Nanobody design against the Zooshikella ganghwensis entry exclusion protein

The only phenylalanine in the target sequence sits in a helix, near an isoleucine, two tyrosines and several acidic residues. The target is the entry exclusion protein of Zooshikella ganghwensis, or possibly one domain of it, and the binder is a nanobody. All structures and changes in binding described here are computed, not measured.

Target sequence: MSTVVLSGCGNEIPDKNDVKPISWYVEHPEIRKEMIKKCRDNPGEKNPNCTNAIFADYEDYKGPDTEK

Starting nanobody: EVQLVESGGGLVQAGGSLRLSCAASGSISSIKIMGWYRQAPGKQRVVVASISSSGAALYSNSVKGRFTISRDNAKNTVYLQMNSLKPEDTAVYYCWLYDDDDSFYWGQGTQVTVSS

Co-folded model of the target and the binder:
């Protein structure tokens, strides 16, 4: 109940039209896990957040490639 | 519509090797990324490896140096060569892909069991 009314949720998952970069998902691990779950549960849905969240789930978005 | 079929799982002794395959079918002419997740009993799904259409690969630290991801673009197939397997690698391994339309797809999973 927040839009023009109050809402109780403070940790909103970005909507598919609100694309967050990989670095944002690195800094928001709880939301990242929820986004990955949403992507898994909605196969075929167009949502650019999905790959950004998945790549952030590697320990460092740059780390694996640079460590090789 | 895209369908993913995993194969190659099974039971293997610690220190052994397995090679997983995952073939994508349907309208998949433009796959950006293919990869693997795994889920151990009672745990969350975690990333394993991914590979881009140009062959750039990423690995989780837990498998780096032991697993090798590759893909055959002509067959729309991704492979995971798993060497030096440990009991901790026991999980259901899921293939996934991400296409040029930003759509994400999962496979049904294949069981890998590593016994000591």
């Amino acid at each position: 109940m927040s839009t023009v009314v109050l809402s109780g949720c403070g940790n909103e998952i970005p909507d598919k039209n609100d694309v967050k970069p990989i670095s944002w998902y690195v800094e928001h691990p709880e939301i990242r896990k929820e986004m990955i779950k949403k992507c898994r549960d909605n196969p075929g849905e167009k949502n650019p957040n999905c790959t950004n969240a998945i790549f952030a789930d590697y320990e460092d978005y740059k780390g694996p490639d640079t460590e090789k | 519509e895209v369908q993913l079929v995993e194969s190659g799982g099974g039971l293997v002794q610690a220190g052994g090797s397995l090679r997983l395959s995952c073939a994508a079918s349907g309208s998949i002419s433009s796959i950006k990324i293919m990869g693997w997740y795994r889920q151990a009993p009672g745990k969350q799904r975690v990333v394993v490896a991914s590979i881009s259409s140009s062959g750039a690969a990423l690995y989780s630290n837990s498998v780096k140096g032991r697993f090798t991801i590759s893909r055959d673009n002509a067959k729309n197939t991704v492979y995971l060569q798993m060497n030096s397997l440990k009991p901790e690698d026991t999980a259901v391994y899921y293939c996934w892909l991400y296409d040029d339309d930003d759509s994400f797809y999962w496979g049904q999973g294949t069981q890998v069991t590593v016994s000591s």

Numbering runs sequentially along each chain, not by an antibody scheme. Each step mutates the incumbent, the best design so far.

The first step puts phenylalanine in place of Tyr105 in CDR3. The starting design has no reliable pose, so its residues have no assignable contacts. Predicted affinity is essentially unchanged. Removing the hydroxyl leaves the pose uncertain, and the mutation is dropped.

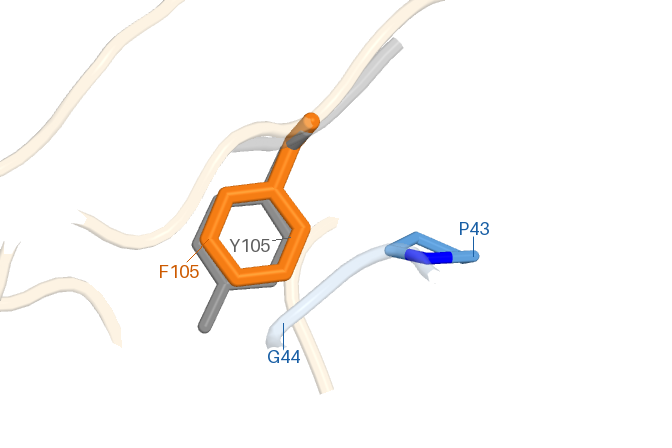
Phenylalanine in place of Tyr105 near target Pro43 and Gly44, with the old side chain gray, the new one orange and target residues blue. In every panel, a dashed line is a polar contact in that particular model; the discussion ignores those that don't recur across predictions.

Next comes threonine in place of Asp101, also in CDR3. Predicted binding stays about level. The threonine only grazes target Lys46, and the starting design remains the incumbent.

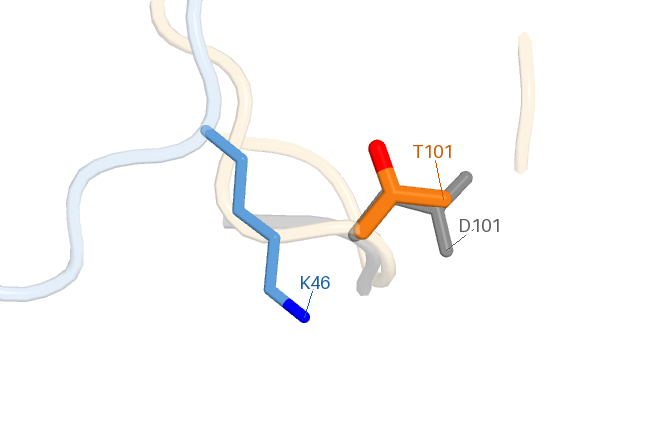
Threonine in place of Asp101, with target Lys46.

Step three combines glutamate in place of Leu58 in CDR2 with glutamate in place of Asp101, asparagine in place of Asp102 and isoleucine in place of Ser103 in CDR3. This variant is predicted to bind more weakly and is discarded. It has no dependable pose to explain why.

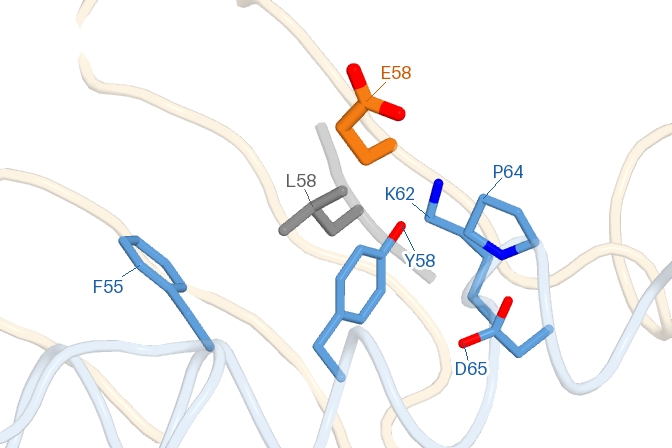
Glutamate in place of Leu58, with target Phe55, Tyr58 and Lys62.

Step four tries isoleucine in place of Ala57 and arginine in place of Tyr59 in CDR2, plus arginine in place of Asp102 and leucine in place of Tyr105. Predicted affinity falls. The pose is still unresolved, and none of these is kept.

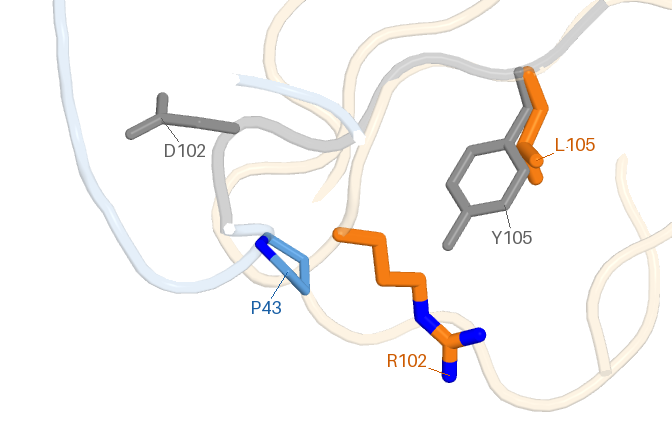
Arginine in place of Asp102 and leucine in place of Tyr105 near target Pro43, with the old binder laid onto the new pose.

Step five alters aromatic residues: isoleucine in place of Tyr59 and, in CDR3, valine in place of Trp96, tyrosine in place of Phe104 and leucine in place of Tyr105. Weaker binding is predicted, so the set is rejected. Lost ring surface could matter, but no trustworthy pose supports that inference.

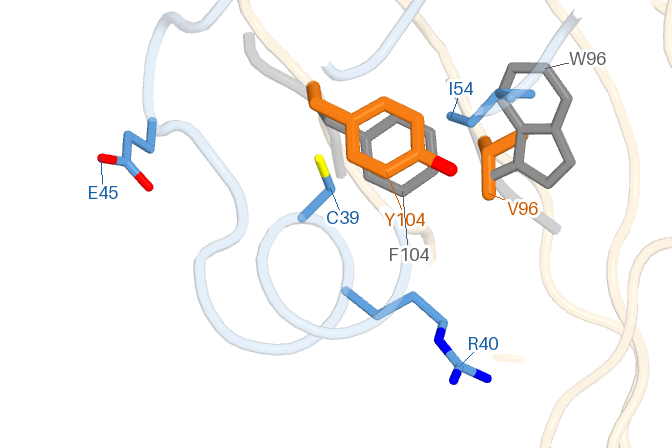
Tyrosine in place of Phe104 and valine in place of Trp96, with target Cys39, Arg40, Glu45 and Ile54.

Step six tests phenylalanine in place of Tyr59 alone. Predicted affinity hardly moves. The ring just brushes target Tyr58, and the incumbent stands.

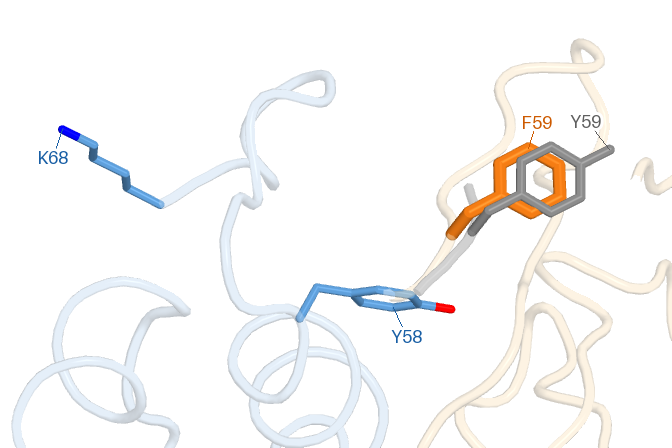
Phenylalanine in place of Tyr59, with target Tyr58 and Lys68.

Step seven turns to CDR1, with phenylalanine in place of Ile33, which likewise has no defined partner. The design is predicted to bind more tightly and becomes the incumbent. There is now a credible pose, with the new ring against target Phe55. Contact between these nonpolar rings plausibly helps anchor the nanobody.

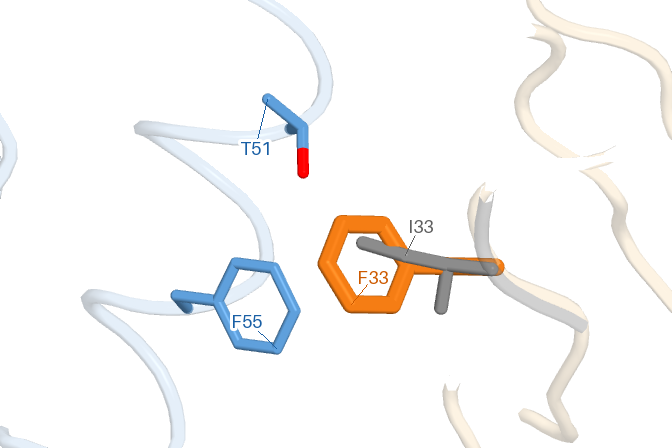
Phenylalanine in place of Ile33, with target Thr51 and Phe55.

Step eight places serine in place of Ala56, a CDR2 residue with no consistent target contact. Predicted binding is much the same. The serine finds no steady partner either, which probably explains the indifference, and alanine stays.

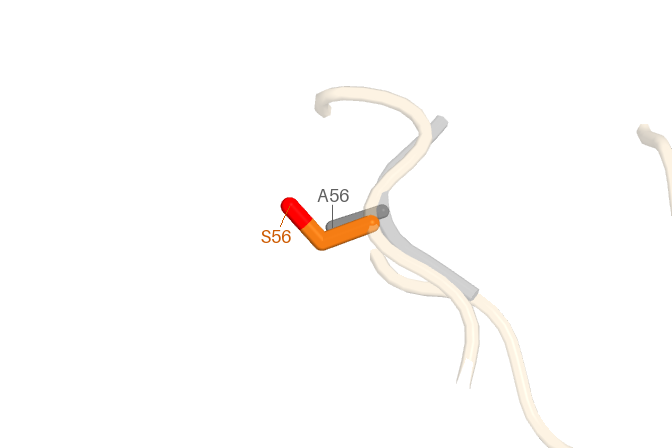
Serine in place of Ala56, with no target residue close enough to draw.

Step nine brings asparagine in place of Leu58, arginine in place of Tyr98, valine in place of Phe104 and leucine in place of Tyr105. In the incumbent, Leu58 rests on target Phe55 and Tyr58, Tyr98 on target Thr51, and Tyr105 on target Pro43 and Gly44. Phe104 covers target Cys39, Cys50 and Ile54, and its backbone hydrogen-bonds to that of Gly44. Predicted affinity falls sharply, and the set is dropped. The pose becomes uncertain again, perhaps because so much packing is disturbed at once, though no single mutation can be blamed.

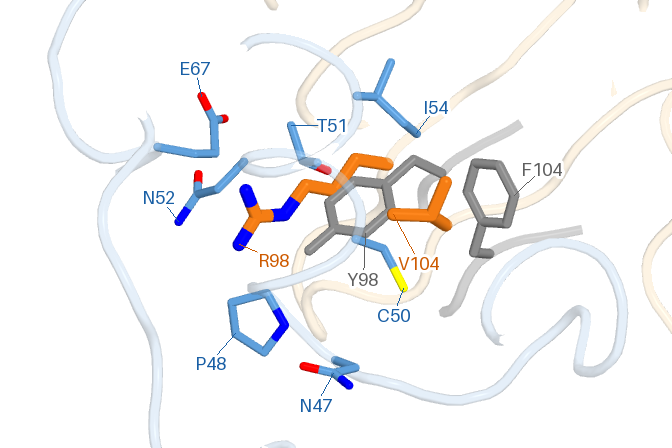
Valine in place of Phe104 and arginine in place of Tyr98, with target Pro48, Cys50, Thr51 and Ile54.

Step ten tries isoleucine in place of Phe104, the ring over those cysteines and Ile54. Predicted affinity rises greatly, making this the incumbent. Isoleucine keeps the cysteine contacts and the backbone bond to Gly44 but gives up Ile54, which the binder's framework Trp106 now touches. The compact side chain may suit the nonpolar cysteines while leaving room for the tryptophan.

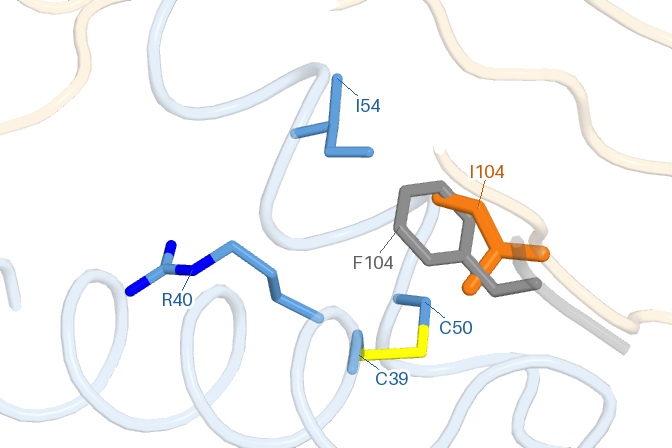
Isoleucine in place of Phe104, with target Cys39, Arg40, Cys50 and Ile54.

Step eleven has tyrosine in place of Asp102, which lies against target Pro48 and makes a backbone-to-backbone hydrogen bond with target Asn47. The variant is predicted to bind more weakly and is set aside. Both contacts survive, and binder Lys32 gains a hydrogen bond to the backbone of target Lys68, so the contacts do not explain the loss.

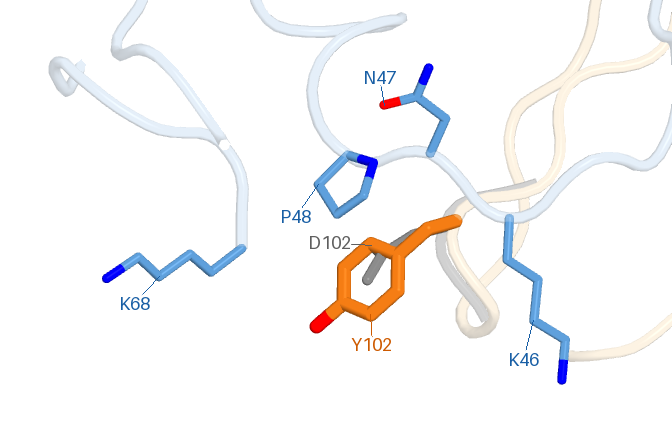
Tyrosine in place of Asp102, with target Lys46, Asn47, Pro48 and Lys68.

Step twelve uses leucine in place of Ile104, the residue against both target cysteines. Predicted affinity falls, and isoleucine is retained. Leucine keeps Cys50 and the Gly44 bond but trades Cys39 for Ile54. Binder Trp106 loses Ile54, and binder Ser50 stops packing against target Tyr58. Since the two side chains are isomers, shape is the likely cause.

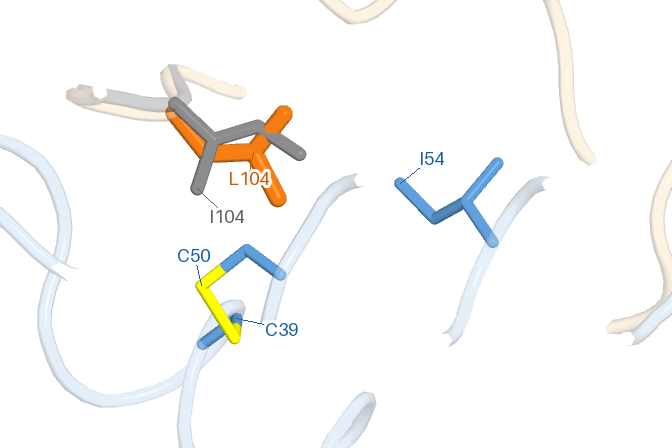
Leucine in place of Ile104, with target Cys39, Cys50 and Ile54.

Step thirteen puts tryptophan in place of Phe33, the partner of target Phe55. Binding is predicted to weaken, so phenylalanine stays. Tryptophan still meets Phe55 and gains no other partner; its larger ring may simply fit less well.

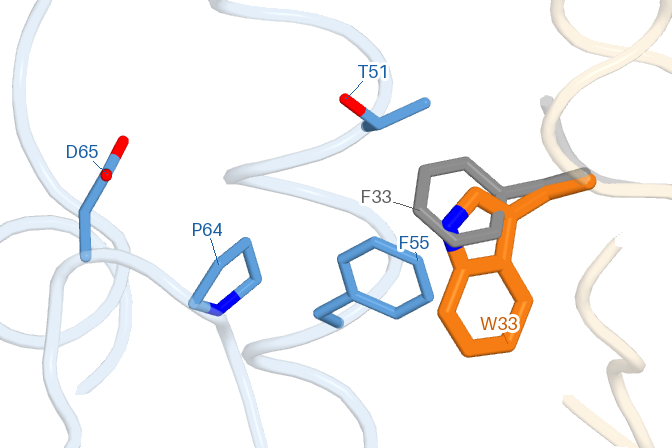
Tryptophan in place of Phe33, with target Thr51, Phe55, Pro64 and Asp65.

Step fourteen combines lysine in place of Leu58, methionine in place of Tyr98, alanine in place of Ser103 and phenylalanine in place of Ile104. Beforehand, Leu58 touches target Phe55, Tyr58 and Tyr61, Tyr98 touches Thr51, Ser103 lies against Gly44 and hydrogen-bonds to its backbone, and Ile104 meets the cysteines. The combination is predicted to bind more tightly and takes over as incumbent.

Lys58 leaves Phe55, keeps both target tyrosines and forms a salt bridge with target Glu67. Met98 reaches target Pro48 as well as Thr51, while Ala103 stays against Gly44 without the serine's hydrogen bond. Phe104 regains Ile54 and adds a backbone bond to target Glu45. Binder Phe33 and Trp96 pick up Thr51, although binder Ser50 loses its packing against Tyr58 and Trp106 leaves Ile54. The charge pairing and closer cover of Thr51 may both help, but the credit belongs to the set, especially as isoleucine outperforms phenylalanine at 104 in the earlier single swap.

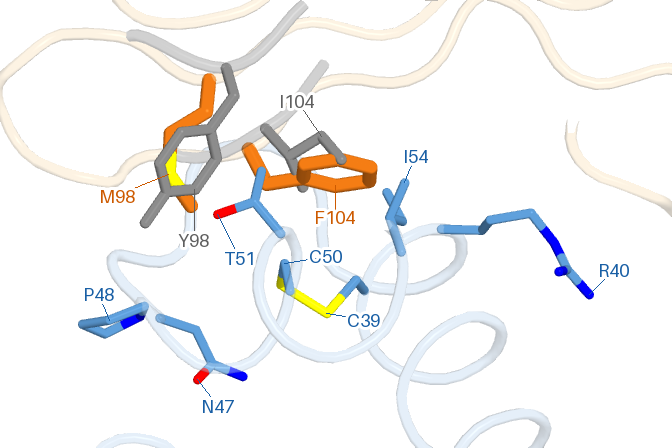
Phenylalanine in place of Ile104 and methionine in place of Tyr98, with target Cys39, Pro48, Cys50, Thr51 and Ile54.

Step fifteen tries threonine in place of Tyr59, which only skims target Tyr58. Predicted affinity falls steeply, and the mutation is rejected. Threonine skims the same residue, but contacts change elsewhere. Hydrogen bonds from binder Tyr37 to target Asp57 and binder Ser50 to target Tyr58 disappear, as does Trp96's contact with Thr51. Binder Arg38 gains a salt bridge to target Glu59, binder Val46 packs against that glutamate, and binder Val47 meets Ile54, evidently without compensating. A ring at 59 may support the surrounding binding surface, consistent with phenylalanine being tolerated earlier.

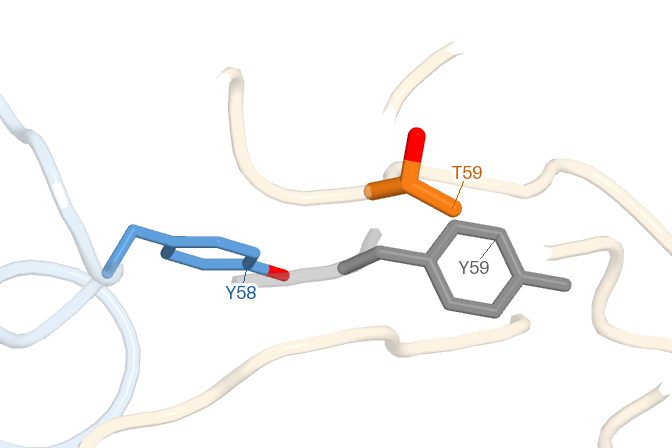
Threonine in place of Tyr59, with target Tyr58.

Step sixteen has leucine in place of Phe33, which by now touches target Thr51, Phe55, Glu67 and Lys68. The result is predicted to bind far more weakly and is not kept. Leucine holds Thr51 and Phe55 but misses the other two; binder Trp96 also loses Thr51, while Trp106 gains target Ile36. With isoleucine and tryptophan also inferior, this spot seems to favor the size and flatness of a phenyl ring.

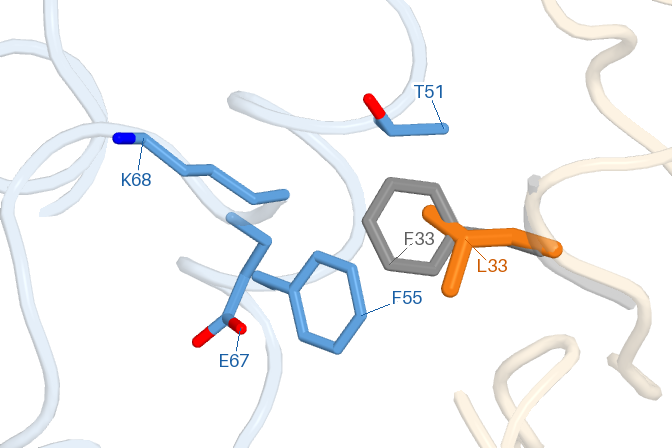
Leucine in place of Phe33, with target Thr51, Phe55, Glu67 and Lys68.

Step seventeen joins tyrosine in place of Phe33, glycine in place of Ser50, proline in place of Lys58 and glutamate in place of Asp102. Phe33 has the partners just described, CDR2's Ser50 hydrogen-bonds to target Tyr58, Lys58 meets the tyrosines and Glu67, and Asp102 holds Asn47 and Pro48. A large fall in affinity is predicted, and the incumbent stays.

The pose shifts. Tyr33 retains only Phe55, Pro58 only target Tyr58, and Gly50 and Glu102 make merely glancing contacts. Binder Ala49 and Trp96 find target Tyr58, and Phe104 finds Thr51 but loses Cys39. Binder Tyr37 leaves Ile54, and Trp96 leaves Thr51. Losing hydrogen bonds and the salt bridge together probably contributes, though the mutations cannot be separated.

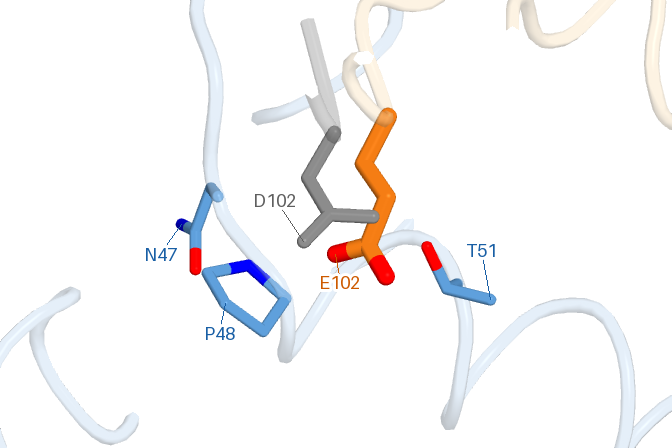
Glutamate in place of Asp102, with target Asn47, Pro48 and Thr51.

The best design overall comes from step fourteen. It differs from the start by Phe33, Lys58, Met98 and Ala103, has a confidently modelled interface, and is predicted to bind far more tightly.

Final nanobody: EVQLVESGGGLVQAGGSLRLSCAASGSISSIKFMGWYRQAPGKQRVVVASISSSGAAKYSNSVKGRFTISRDNAKNTVYLQMNSLKPEDTAVYYCWLMDDDDAFYWGQGTQVTVSS

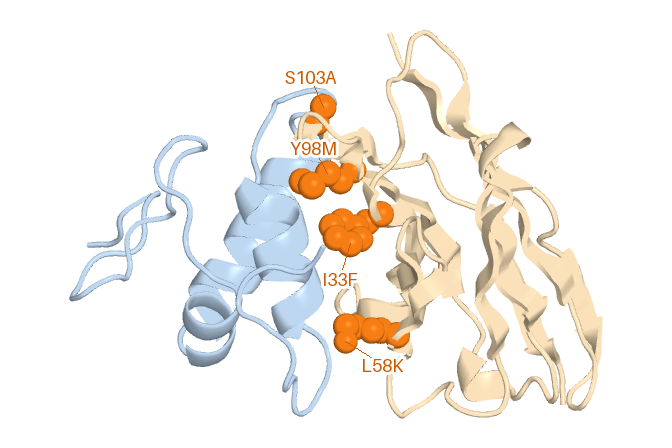
The final complex, with the target pale blue, the binder pale orange and side chains that differ from the start as orange spheres.

The predictions favor nonpolar cover for target Thr51, Ile54, Phe55 and the cysteines. That means phenylalanine at binder position 33, supported by Trp96 and Met98, and isoleucine or phenylalanine at 104, depending on its neighbors. In the favored model, CDR3 backbone bonds hold target Gly44, Glu45 and Asn47, with Tyr105 against target Pro43 and Trp106 against target Arg40. Polar partners complete the interface: binder Tyr37 for target Asp57, Ser50 for target Tyr58, Asn61 for target Glu59 and Lys58 for target Glu67, although none is tested alone. The predictions argue against aliphatic residues or tryptophan at binder position 33, leucine at 104, tyrosine at 102, and threonine at 59, where the tyrosine appears to matter despite scarcely touching the target.